Researcher: The target is a STAS domain-containing protein from Paracoccaceae: MVSGISLPENLDLGGASAFAEQLLGLRGENLGLDASAVQRLSGVGLEVLVAAALQWRADGKALEIIGWSEAALQALETLGASPSELFDEV

The starting antibody Fv, numbered sequentially along each chain, is: VH: QVQLLESGGKLVKPGGSLRLSCAASGFSFDVSQDIWIRQAPGKGLEWISYIGFSEGITIYADSLMGRFTISRDNAKNSLYLQMNSLRTEDTAVYYCARREVPAGAVILGGPRLDHWGQGTLVTVSS VL: DIVMTQSPLSLPVTPGEPASISCRSSQSLLDIFGRNYLEWYLQKPGQSPQLLIYLASRRASGVPDRFSGSGSGTDFTLKISRVEAEDAGVYYCMQNYRYPYTFGGGTKVEIK

The two are predicted to dock like this:
Amino acid sequence: MVSGISLPENLDLGGASAFAEQLLGLRGENLGLDASAVQRLSGVGLEVLVAAALQWRADGKALEIIGWSEAALQALETLGASPSELFDEV
Amino acid sequence: QVQLLESGGKLVKPGGSLRLSCAASGFSFDVSQDIWIRQAPGKGLEWISYIGFSEGITIYADSLMGRFTISRDNAKNSLYLQMNSLRTEDTAVYYCARREVPAGAVILGGPRLDHWGQGTLVTVSS
Amino acid sequence: DIVMTQSPLSLPVTPGEPASISCRSSQSLLDIFGRNYLEWYLQKPGQSPQLLIYLASRRASGVPDRFSGSGSGTDFTLKISRVEAEDAGVYYCMQNYRYPYTFGGGTKVEIK
């Protein structure tokens, strides 16, 4: 079974917790995330994405994040720290 | 072994419509990333559309926006390209390509084109 | 859009000799995790393309070790250590970092 959802425009303190709750409800299925609408991505938002990657891998389910907006890519660069190797493509 | 077979290519008049199919077969994982690529006669490769794990997550080359629609029927393991308002510059061999996605994979980039079909020729001419 | 520029456009090669193909991108393909989203494809005469190299330097399954990819950021190279007759065809680089995903213009390798 496959689920697909959009990342919210704001993956910051205001939006990250609600999005994390949404992800919990999608556990147990392969998941596609559309990153095209993201306007703000903070360290807390990145932590939610890292936690999702860890959880989907532990669940033995696939996760994609595609369509990264320009704003999201710039935010990742600004945050400076590489996430763990758990974001590796295999 | 995964195999991809395109079908539906034919001669169509400008302004016409055409639906291409791509049948996938073989043992595979539950999900894939699927792509249409075209190659005009004597020219290079051009990416045209992409569909992710979810059938609702689709991306198109800007030059094709609004005229082509990618879709996938996971139950039939088939990929489609609906082409409308065809123009002579759409004349090309159309390939489908697929990346199978193993369990536990996390994918951040665009698709890797592991498997390609043999192509189907679309000719748009008066 | 990320423009991919290949050189040379045509590369005649004597069998057994090395070959080198260059691909330059208009923007960096290096992500914050250290990965370069650059792929190399070969289209042999009359065939569909086949994947040779992904993530700039990793060989796809079944690809002979005479093929190697290198480079980072904006400059990438495909090398064939000893060209064989079956290596003839058109080589394309492709970036899959940002849509629209784009191919280089191709390098035709001919056996002389």

Modeller: Every structure and binding effect here is computed, not measured.

Researcher: What does heavy-chain F53V do?

Modeller: Predicted affinity holds steady, so the starting design remains the incumbent. In CDR-H2, phenylalanine lies against target strand residues A62, L63 and E64. Valine loses L63 but keeps the backbone hydrogen bond to E64, suggesting the ring is dispensable.

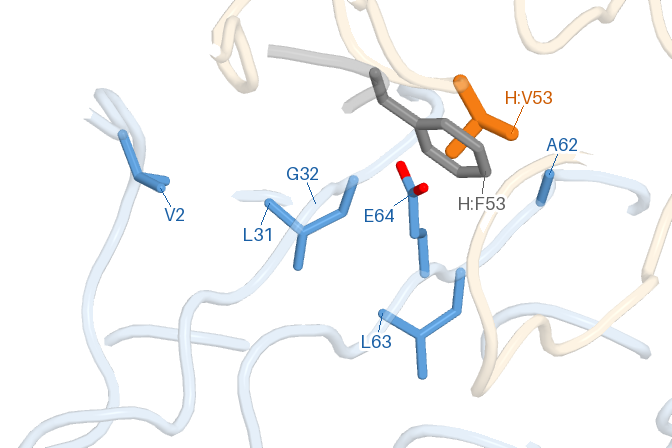
Heavy-chain F53V near target A62, L63 and E64, with the old side chain gray, the new orange and target residues blue. These views use one predicted model apiece and draw its polar contacts as dashes; some don't hold up in repeat predictions, and the text doesn't count them.

Researcher: And light-chain Y37L/R58L?

Modeller: Predicted affinity is essentially unchanged, and neither replacement is kept. These CDR-L1 and CDR-L2 residues only graze target E89, and the leucines make no lasting contact, so there seems little to lose.

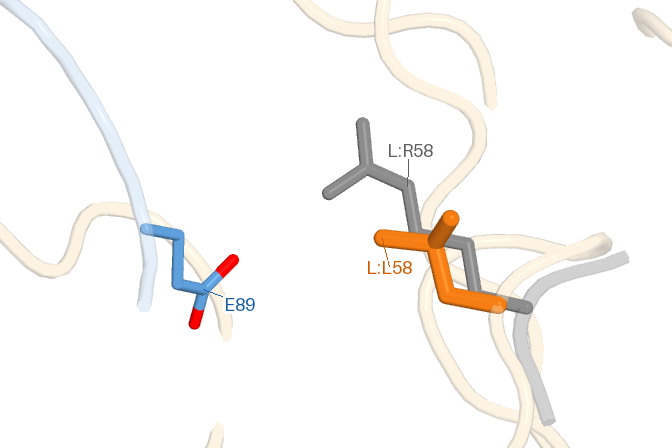
Light-chain R58L beside target E89.

Researcher: What about heavy-chain F53K/I57L?

Modeller: Predicted affinity falls sharply, and the incumbent stays. The original CDR-H2 pair covers target A62 to E64, G32 and I66. The mutant cannot be placed reliably, so its contacts are unknown. Burying lysine's charge may be costly, but this mutant alone cannot separate the replacements.

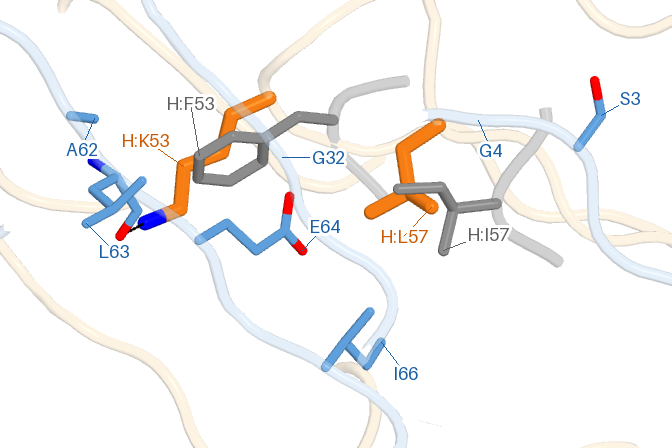
Heavy-chain F53K/I57L with target G32, A62, L63, E64 and I66.

Researcher: How does light-chain R35H fare?

Modeller: Predicted affinity stays level, and the incumbent stands. The CDR-L1 arginine hydrogen-bonds to the target's F87 backbone and touches D88. Histidine keeps neither contact, so they appear expendable in this design.

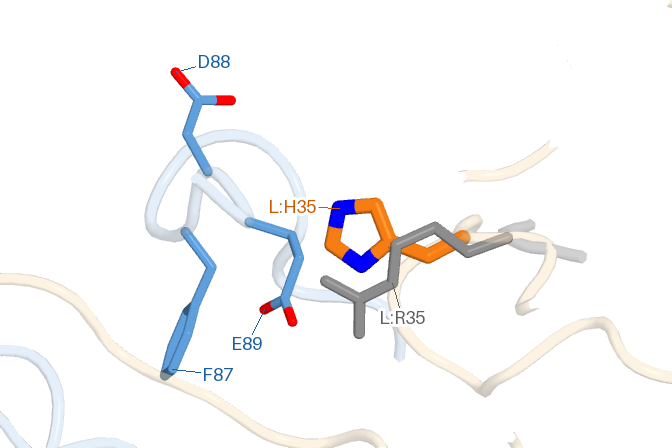
Light-chain R35H near target F87, D88 and E89.

Researcher: And heavy-chain F53L/I57L?

Modeller: Predicted affinity rises, making this the incumbent. Heavy-chain L53 keeps phenylalanine's contacts and adds target L31, while heavy-chain L57 adds target E64. Nearby, heavy-chain T58 and Y60 gain backbone hydrogen bonds to target S3 and M1. Neither leucine can take sole credit. However, F53K/I57L differs only at position 53, suggesting that this site prefers a nonpolar side chain to lysine.

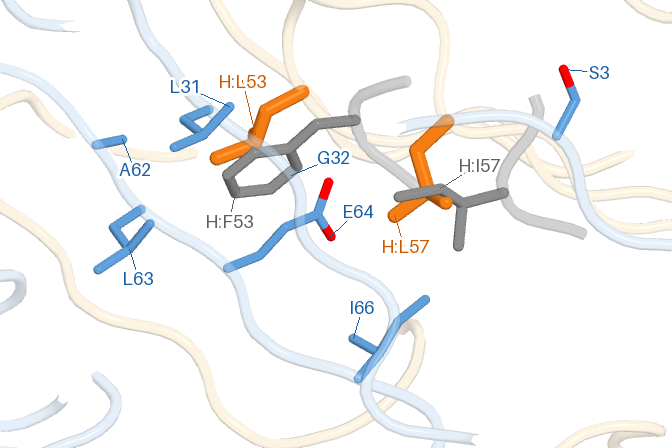
Heavy-chain F53L/I57L with target L31, G32, A62, L63, E64 and I66.

Researcher: What happens with heavy-chain I107L?

Modeller: There is no real shift in predicted affinity, so isoleucine stays. Both versions of this CDR-H3 residue touch target E64 and pair backbone to backbone with target L63 and I65. That pairing probably matters more than side-chain branching.

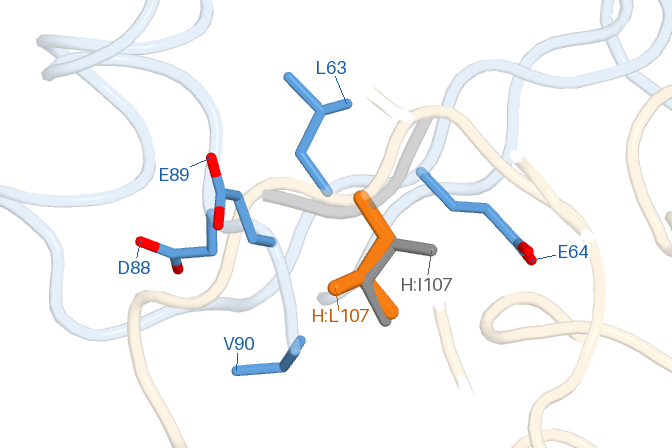
Heavy-chain I107L near target L63 and E64.

Researcher: And heavy-chain A105K?

Modeller: Predicted affinity rises substantially, and this mutant becomes the incumbent. Like alanine, the CDR-H3 lysine bonds through its backbone to target L63, but it also reaches D88 and V90 in the target's tail. Its length and positive charge plausibly suit that acidic stretch, although no salt bridge appears. Heavy-chain S54 also gains a hydrogen bond to the target's G32 backbone.

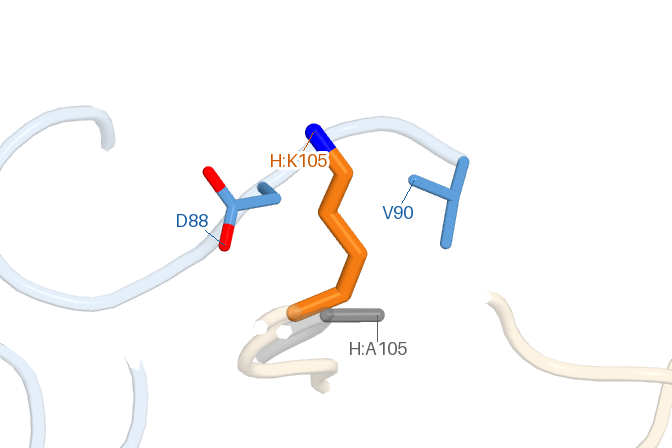
Heavy-chain A105K with target D88 and V90.

Researcher: What does heavy-chain T58D do?

Modeller: It brings a steep fall in predicted affinity, so threonine stays. Both residues make the same CDR-H2 backbone bond to target S3, leaving the loss unexplained by contacts. Aspartate's weaker preference for strands is one possibility.

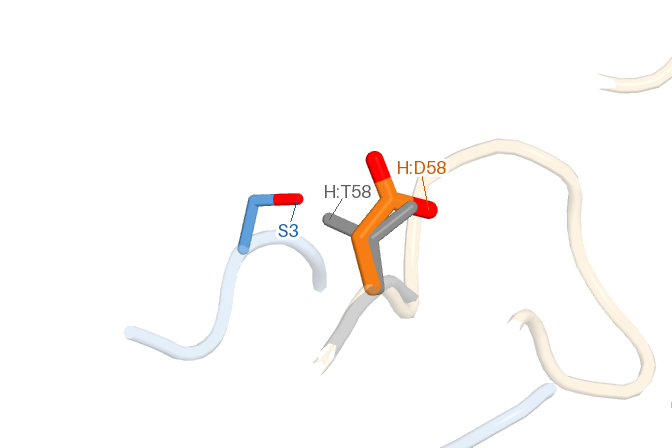
Heavy-chain T58D beside target S3.

Researcher: What about light-chain R35K?

Modeller: Predicted affinity falls heavily, and arginine is retained. In the incumbent it forms a salt bridge with target E89, whereas lysine only brushes S84 and E89. Heavy-chain K105 also loses target D88. Since histidine was tolerated in the starting design, the cost may depend on the surrounding arrangement rather than a strict need for arginine.

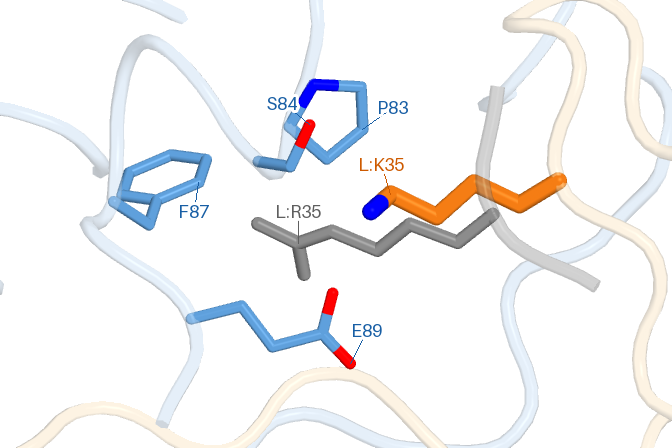
Light-chain R35K near target S84, F87 and E89.

Researcher: And heavy-chain V106W?

Modeller: A large fall in predicted affinity leaves the incumbent in place. This CDR-H3 valine nestles against target A53, R57 and L63. Tryptophan gives up R57 and L63 and reaches target L49, I65, W68, L86 and F87, while heavy-chain L53 and S54 lose contacts. Its bulk probably disturbs the wider fit.

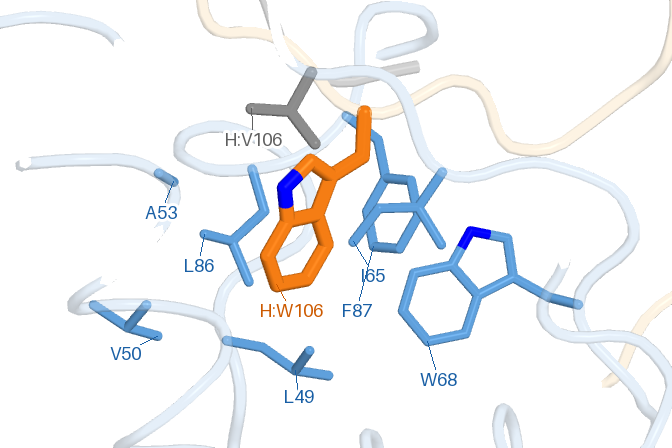
Heavy-chain V106W with target L49, A53, I65, W68, L86 and F87, the old binder overlaid on the new pose.

Researcher: How does light-chain F33V compare?

Modeller: Predicted affinity falls, so phenylalanine stays. Its ring in CDR-L1 spans target P83 and F87, whereas valine reaches only P83, and neighbouring light-chain I32 loses target L73. This nonpolar patch seems to need the larger side chain.

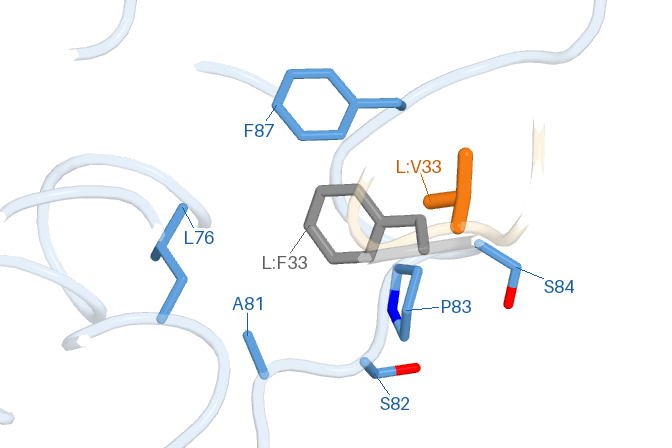
Light-chain F33V near target P83 and F87.

Researcher: And light-chain I32V?

Modeller: Predicted affinity hardly moves, and the incumbent stands. Isoleucine in CDR-L1 rests against target helix residues L73, L76 and E77. Valine loses only L76, apparently a minor contact.

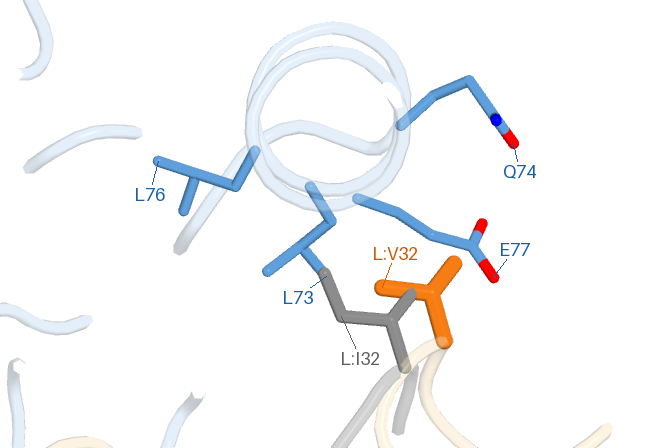
Light-chain I32V with target L73, L76 and E77.

Researcher: What about heavy-chain R99N?

Modeller: The mutant matches the incumbent in predicted affinity and is not adopted. The CDR-H3 arginine hydrogen-bonds to the target's V90 backbone, while asparagine makes no persistent contact. That bond seems to contribute little.

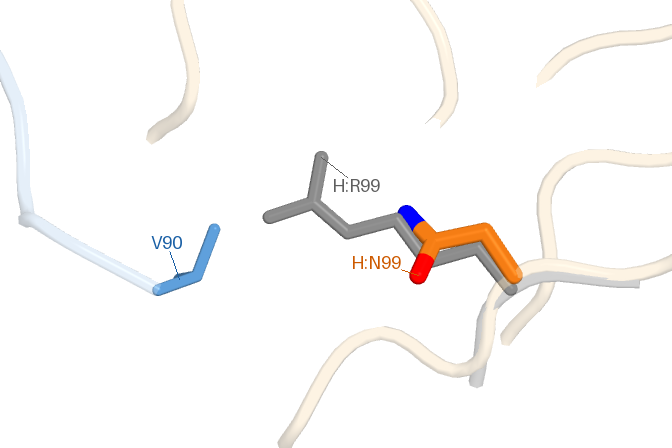
Heavy-chain R99N beside target V90.

Researcher: And heavy-chain G104N/L108I?

Modeller: Predicted affinity falls a long way, so both CDR-H3 replacements are dropped. Glycine skims the target around W56 to A62, whereas asparagine presses against R57 and G60. Isoleucine keeps leucine's contacts with target W68 and F87, but heavy-chain S54 and R99 lose hydrogen bonds. Crowding at position 104 is plausible, though neither replacement is tested alone.

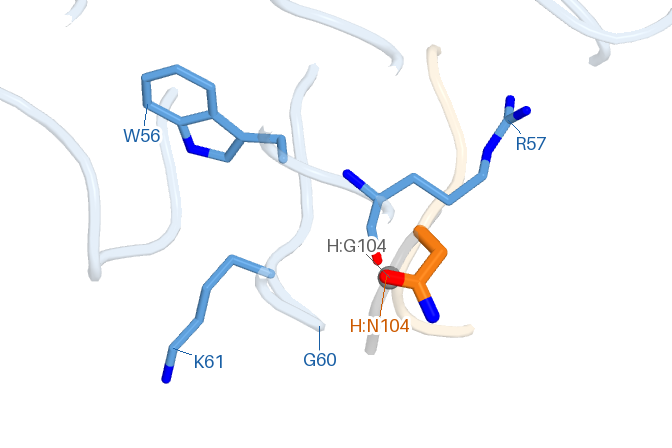
Heavy-chain G104N near target W56, R57, G60 and K61.

Researcher: What does heavy-chain L108T do?

Modeller: Predicted affinity rises, giving a new incumbent. Leucine makes nonpolar contact with target W68 and F87. Threonine still touches F87 and hydrogen-bonds to W68 and the I65 backbone, so its hydroxyl probably satisfies polar groups that leucine cannot. The gain comes despite light-chain R35 losing its salt bridge with target E89.

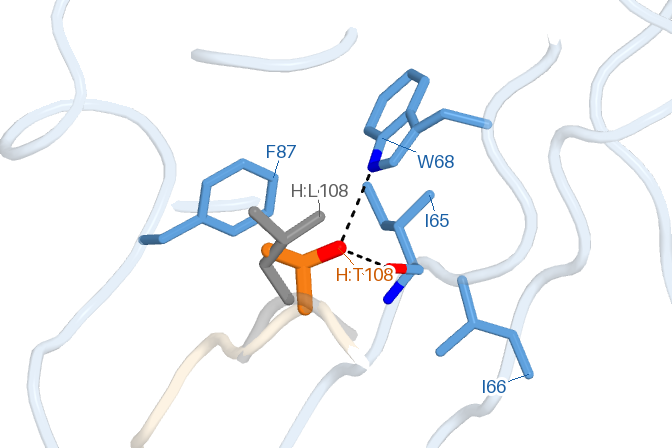
Heavy-chain L108T with target I65, W68 and F87.

Researcher: Which design is best overall?

Modeller: The one carrying heavy-chain F53L/I57L/A105K/L108T. Its predicted affinity is far above the starting design's, and its interface is confidently modelled. Its sequence is: VH: QVQLLESGGKLVKPGGSLRLSCAASGFSFDVSQDIWIRQAPGKGLEWISYIGLSEGLTIYADSLMGRFTISRDNAKNSLYLQMNSLRTEDTAVYYCARREVPAGKVITGGPRLDHWGQGTLVTVSS VL: DIVMTQSPLSLPVTPGEPASISCRSSQSLLDIFGRNYLEWYLQKPGQSPQLLIYLASRRASGVPDRFSGSGSGTDFTLKISRVEAEDAGVYYCMQNYRYPYTFGGGTKVEIK

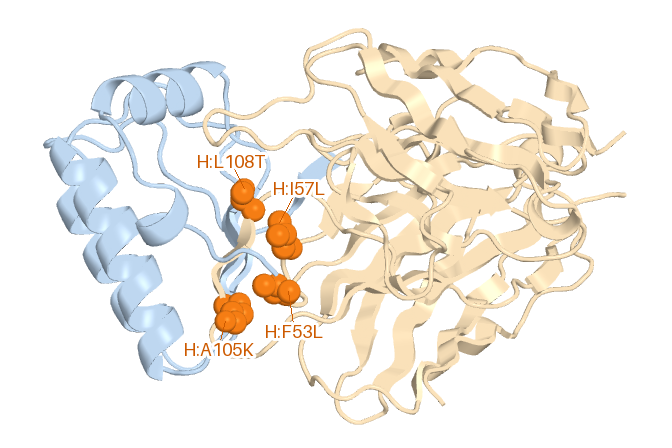
The final complex, with the target pale blue, the binder pale orange and side chains differing from the start as orange spheres.

Researcher: What does this target want from a binder?

Modeller: The predictions favor backbone pairing with two target strands: heavy-chain 105 and 107 with L63 and I65, and heavy-chain 58 and 60 with S3 and M1. Around these, they favor leucines together at heavy-chain 53 and 57, lysine at 105 reaching the acidic tail, compact valine at 106, and threonine at 108 for hydrogen bonding. On the light chain, they favor phenylalanine at 33 over target P83 and F87, while 32 accepts isoleucine or valine.

They disfavor lysine at heavy-chain 53, aspartate at 58, tryptophan at 106 and the G104N/L108I pair, as well as valine at light-chain 33 and lysine at light-chain 35. Neither extra contacts nor a conserved charge guarantees that predicted affinity holds up.